Designing a minibinder against a NifU N-terminal domain

This site posed the problem of covering greasy and polar groups with one small protein. Aromatic and aliphatic side chains lay beside arginines and a stretch of loop backbone, and burying a polar group costs energy unless a partner replaces the water it loses. The target was the NIF system FeS cluster assembly NifU N-terminal domain-containing protein from Gemmatimonadota, possibly a single domain of the full protein. All structures and binding outcomes here were computed, and none was checked by experiment.

Target sequence: MSTPYGPIVIEHFRHPHNQGALPNATISQEGANPLCGDRVRIQLLLDGDVVRDARFTANACAICVASASMLTDLVRNAPLDEVETLLVDDILRSLDARIPQMRMNCIRLPLTVMHAAVHLHRRAMEEGA

Starting binder, 63 residues: PSKPEYYWEELREEQKDNFSAEEMAALKKVYDENVDFVRAVKSEDEAENVLSDIVDKFLRAEQ

Modelled complex:
Amino acid sequence: MSTPYGPIVIEHFRHPHNQGALPNATISQEGANPLCGDRVRIQLLLDGDVVRDARFTANACAICVASASMLTDLVRNAPLDEVETLLVDDILRSLDARIPQMRMNCIRLPLTVMHAAVHLHRRAMEEGA
Amino acid sequence: PSKPEYYWEELREEQKDNFSAEEMAALKKVYDENVDFVRAVKSEDEAENVLSDIVDKFLRAEQ
């Protein structure tokens, strides 16, 4: 038996990276897990197709906060193509975490929100071209 | 050992390097407040979920 609360998860919950508002964001997207009530907002500042800055706010369980903290680290200075290919396993590996199946939605929510943000941004760019 | 004693020892051993003695005492308090959920556990998957809920409650109470 093991819980998902290893030292990296605990550190990212207690001292989350990139938490806060991003007033000059290019993209802002919110999402929620209706089953547990977790809510996350992801904000990105793009420079061309590169994520220059990434921030999040959340009202969520410790696992979701740690996931968003790590995810925003992973995408800073990354091209959007790379962001679109990120997997939950990339977040799990970076957190050194094993998540029970019943808690996988906590890990997934920030990535789902980020993918939705990028998708909507790219659709908007296509329509405005 | 009783079921609550068994799962507490598992959780304590797992988390001993992540928390100070004071924090471990606080975690134990949250554990004891939720011990009826621990007694009701019927599988290792349920135990993992209940113990995870207890740690989450402890961490969020600190914030």

The site comprised the target's N-terminal loop (M1 to G6), a helix bearing I10, F13 and R14, a segment from N59 to I63, and a patch around P100, M102 and R103. The binder met it mainly through its first and third helices. Each step made one or more swaps in the parent sequence, meaning the best design up to that point, and was judged against it.

In step 1, V55I, L59Q and E62Q together were predicted to weaken binding greatly. In the parent, these third-helix residues had lain along the target: V55 against Y5, L59 against Y5, I10 and F13, and E62 in a salt bridge with R14. The variant had no reliable placement on the target. A polar amide among greasy rings and a lost charge were both plausible causes, but the swaps could not be separated. All were dropped.

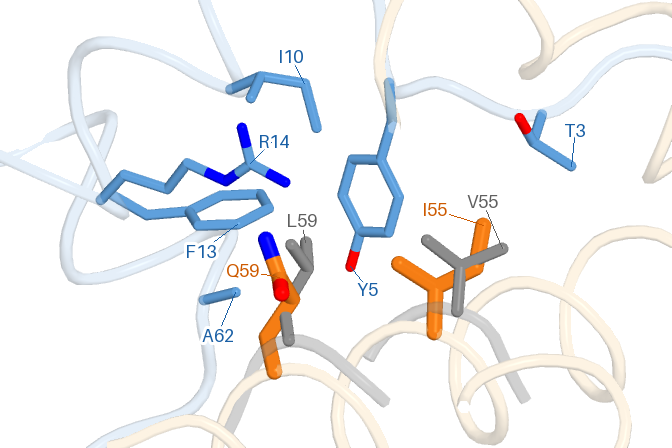
Binder swaps L59Q and V55I near target Y5, I10 and F13, with old side chains in gray, new ones in orange and target residues in blue. Here and below, any dashes link polar atoms that lie close in one sampled model; the text goes by what most predictions agree on, which may be fewer bonds.

In step 2, D56L was very harmful to predicted binding. The binder's D56, in the third helix, had rested on target C61 and hydrogen bonded to the backbone of A62. With leucine, the modelled complex became uncertain. Leucine's side chain cannot accept a hydrogen bond, so it probably left that backbone without a partner. Aspartate stayed.

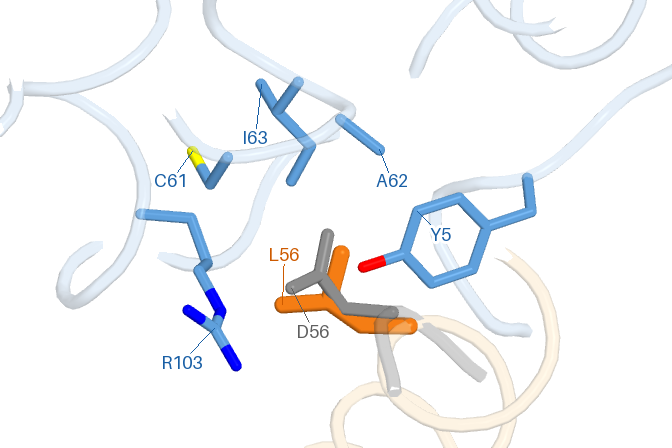
Binder swap D56L beside target Y5, C61 and A62.

In step 3, according to the prediction, E14L, S52N and V55M made the binder better at holding the target. On the first helix, L14 still touched target T3 but gave up the glutamate's hydrogen bonds. On the third, N52 kept serine's backbone hydrogen bond to target Y5 and its contact with R103, while adding packing against P4 and Y5. M55 lay on Y5, as valine had. Binder L59 also reached target A62, while binder E10 and E48 lost touch with M1. Fuller coverage of P4 and Y5 may have outweighed the losses, though no single swap could be credited. All three entered the parent sequence.

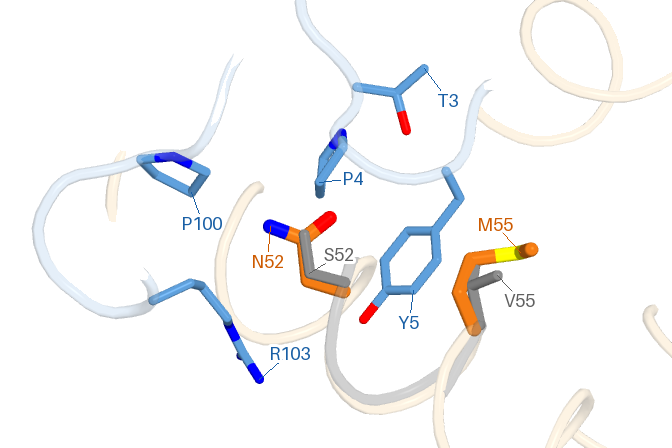
Binder swaps S52N and V55M around target P4, Y5 and R103.

In step 4, E23S, N52H and M55A were predicted to weaken binding sharply. E23, on the binder's second helix, had formed a salt bridge with target R14, which serine only grazed. H52 added contact with P100 and a hydrogen bond to R103, but lacked the backbone bond to Y5. A55 still met Y5, with a much smaller side chain. The new contacts apparently did not repay what was lost, and the parent was retained.

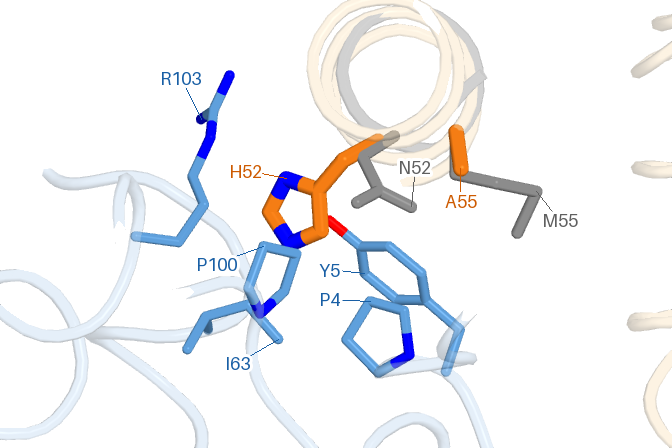
Binder swaps N52H and M55A near target P4, Y5, P100 and R103.

In step 5, D56E was beneficial for predicted binding. Glutamate preserved the contact with target C61 and the hydrogen bond to the A62 backbone, and it added a hydrogen bond to Y5 and packing against Y5 and A62. Binder R60 meanwhile lost its contacts with target A60 and C61. The extra methylene seemed to let the same carboxylate bridge two parts of the site, which leucine could not have done through hydrogen bonds. E56 was carried forward.

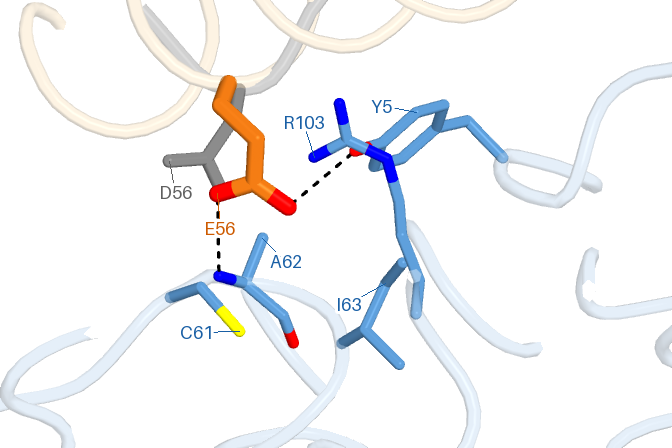
Binder swap D56E among target Y5, C61 and A62.

In step 6, the prediction was that D53Y, L59I and R60K made the binder far worse at holding the target. Binder D53 had paired with target R103, L59 had sat against Y5 and F13, and R60 had hydrogen bonded to N59. No dependable complex emerged. Tyrosine removed a complementary charge, and isoleucine branches closer to the backbone than leucine, so either could have spoiled the fit, with lysine's share unknown. The swaps were discarded.

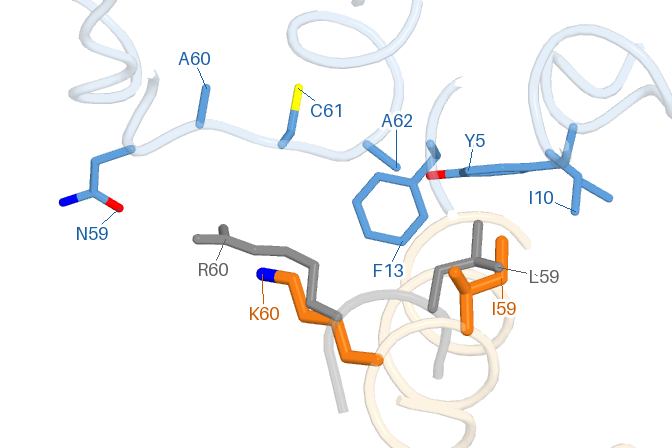
Binder swaps L59I and R60K near target Y5, F13 and N59.

In step 7, A47G, E62N and Q63R had essentially no effect on predicted binding. Binder A47 had only brushed target M1, and glycine made no lasting contact. N62 replaced the salt bridge to R14 with a backbone hydrogen bond. At the binder's tip, R63 kept glutamine's packing on target F13 and bonded to its backbone, while R60 regained its bond to the A60 backbone. The E62 salt bridge was thus dispensable in this setting, perhaps because the new bonds compensated. The parent stayed unchanged.

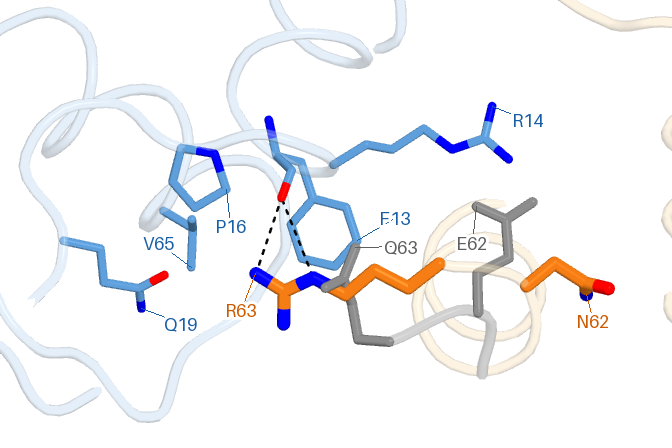
Binder swaps Q63R and E62N beside target F13 and R14.

In step 8, F19M, N52H and L59F were very harmful to modelled binding. F19, in the loop after the binder's first helix, had covered target I10 and R14. N52 had fitted among P4, Y5 and R103, and L59 against Y5 and F13. The variant could not be placed with confidence. Losing one ring and adding two may have upset the fit, but although H52 had also appeared in step 4, neither step isolated it. None was kept.

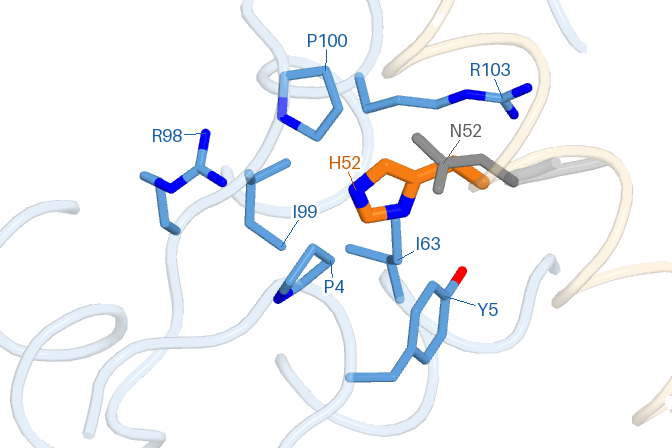
Binder swap N52H amid target P4, Y5, P100 and R103.

In step 9, according to the prediction, E48H, N49D and M55W left the binder much worse at holding the target. Along the third helix, E48 had touched target M1, N49 had packed on M102 and hydrogen bonded to R103, and M55 had covered Y5. The binding geometry became uncertain. An aspartate near an arginine might look attractive, but it lacks asparagine's side-chain donor, and tryptophan may have been too bulky beside Y5. The cause remained unresolved, and the parent stood.

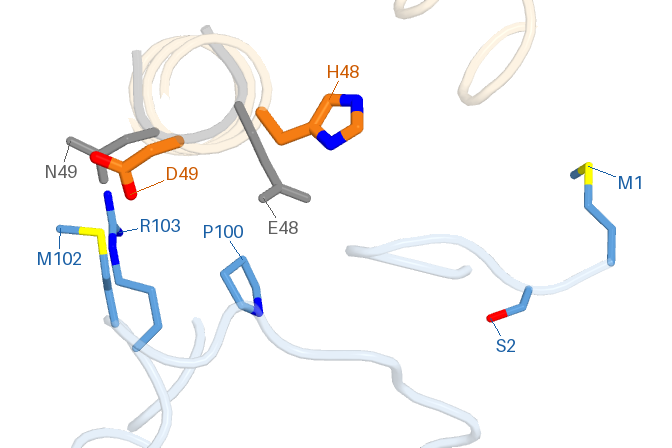
Binder swaps N49D and E48H near target M1, M102 and R103.

In step 10, Q15L was predicted to weaken binding severely. From the first helix, the binder's Q15 had hydrogen bonded to target T3 and the backbone of Y5. The leucine variant found no trustworthy pose. Because leucine is similar in size but has no amide, this single swap suggested that the target's loop needed a polar partner here. Glutamine remained.

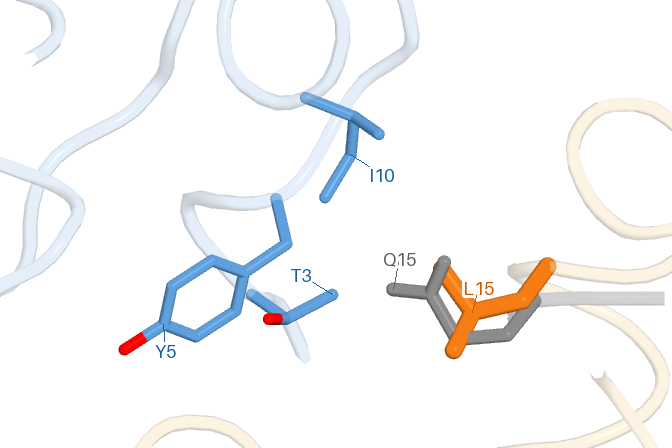
Binder swap Q15L beside target T3 and Y5.

In step 11, N52K was very harmful to computed binding. The compact asparagine had nestled against target P4, Y5 and R103, whereas lysine yielded no convincing complex. A long, positive side chain next to R103 probably brought both repulsion and crowding. Crowding would also fit the histidine variants and the tolerance of serine. N52 was retained.

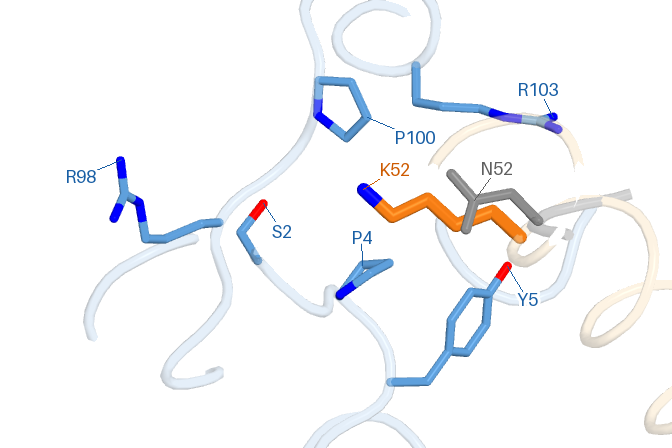
Binder swap N52K near target P4, Y5 and R103.

In step 12, the prediction was that Q63G made the binder worse at holding the target. The terminal glutamine had leaned on target F13, but glycine held no stable contact, and neighboring binder E62 lost its salt bridge to R14. A long side chain, whether glutamine or the arginine of step 7, seemed to help secure the end of the binder. The swap was not adopted.

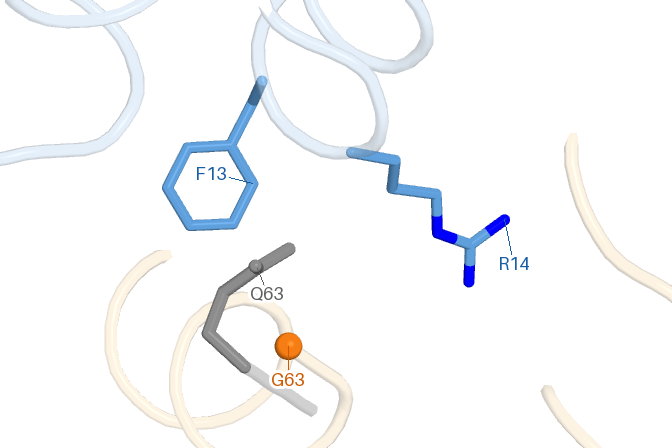
Binder swap Q63G beside target F13 and R14.

In step 13, E44W, L51M and Q63D were predicted to weaken binding greatly. In the binder's third helix, E44 had skimmed target M1 and L51 had packed against it, while Q63 had rested on F13. None of the replacements stayed in contact with the target. Binder Y7 also lost M1, and E62 again lost R14. Loosening at both ends of the interface may explain why the decline was larger than in step 12. The parent was kept.

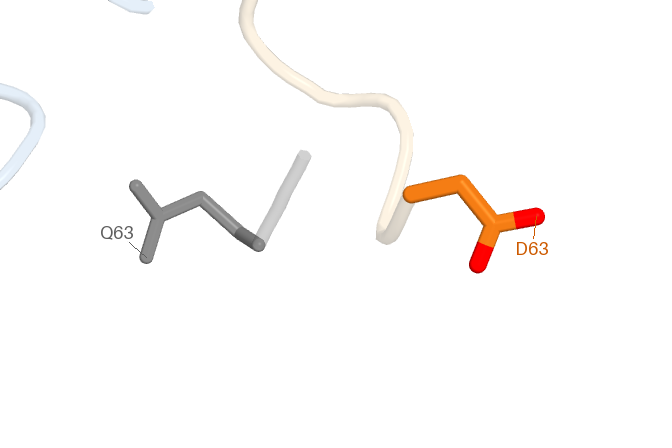
Binder swap Q63D, with the old binder laid onto the new pose and no target residue close enough to be drawn.

In step 14, L14I, E56K and E62D were very harmful to predicted binding. In the parent, L14 had spanned target M1, S2 and T3, E56 had linked Y5 with A62, and E62 had paired with R14. No reliable arrangement was found for the variant. E56K was the natural suspect, since lysine, like leucine, cannot accept the hydrogen bond from the A62 backbone, but the other swaps may have contributed. All were set aside.

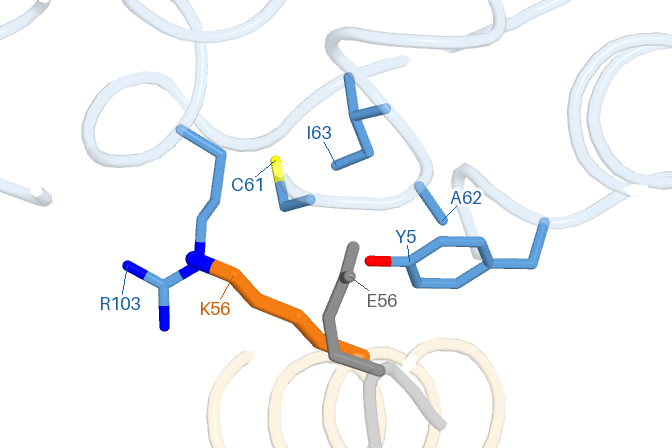
Binder swap E56K near target Y5, C61 and A62.

In step 15, according to the prediction, R60I made the binder no better or worse at holding the target. The arginine's hydrogen bond to target N59 disappeared, and isoleucine made only glancing contact with F13. That bond evidently added little, perhaps because water could serve as well. The parent kept R60.

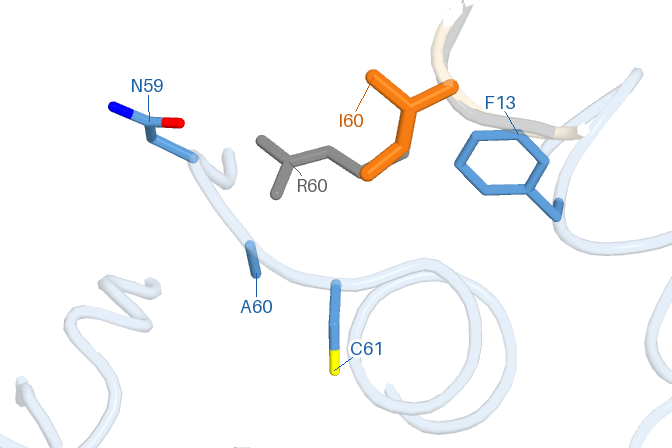
Binder swap R60I near target F13 and N59.

In step 16, E48D, L59F and E62D were predicted to weaken binding sharply. These binder positions had contacted target M1, the Y5 and F13 rings, and R14, respectively, and the variant had no secure pose. Shorter acids may have fallen short of their partners, or phenylalanine may have crowded the rings. L59F and E62D had each appeared in an earlier unfavorable combination, but never alone. The swaps were dropped.

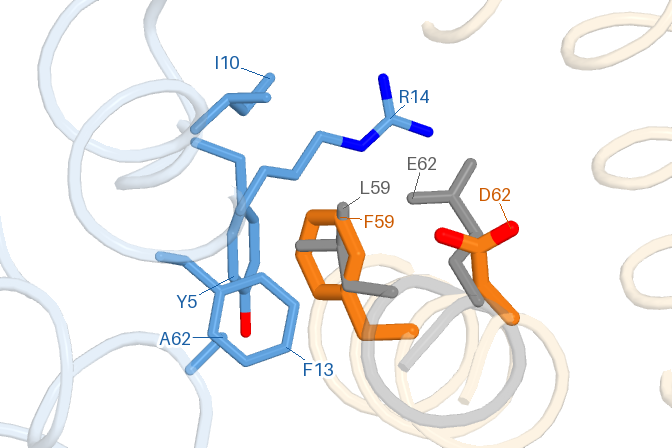
Binder swaps L59F and E62D near target Y5, F13 and R14.

The best design overall was the one from step 5, carrying E14L, S52N, V55M and D56E. It was predicted to bind far better than the starting binder, with a confidently modelled interface.

Final binder: PSKPEYYWEELRELQKDNFSAEEMAALKKVYDENVDFVRAVKSEDEAENVLNDIMEKFLRAEQ

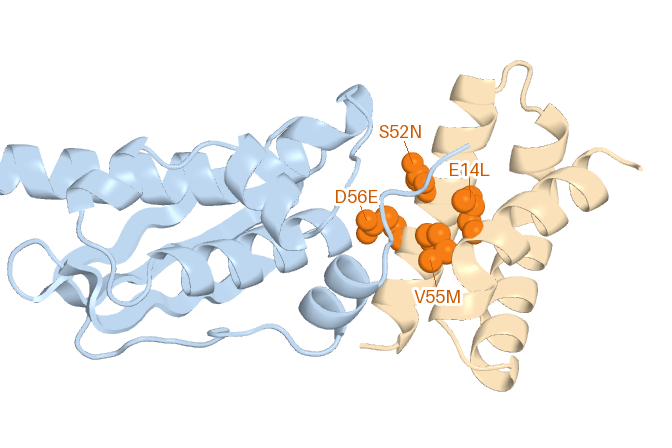
The whole final complex, with the target in pale blue, the binder in pale orange and side chains that differ from the start as orange spheres.

The predictions favored a binder that surrounded target Y5 and supplied partners for the nearby backbone. Single swaps gave the clearest guidance on binder positions: a hydrogen-bonding glutamine at 15, a carboxylate at 56 with glutamate preferred, asparagine over lysine at 52, and a side chain at 63 able to reach target F13. Position 60 accepted either arginine or isoleucine.

With less certainty, since they were changed only in combination, the predictions favored hydrophobic binder residues L14 and L51 at the target's N-terminus, M55 and L59 on Y5 and F13, and F19 over I10. They also favored keeping binder N49 and D53 at target R103, and E23 and E62 at R14, although E62 could be exchanged when other bonds formed. The changes to avoid were leucine in place of the polar residues at 15 and 56, positive charge at 52, glycine at 63 and, more tentatively, bulky rings at 52, 55 and 59.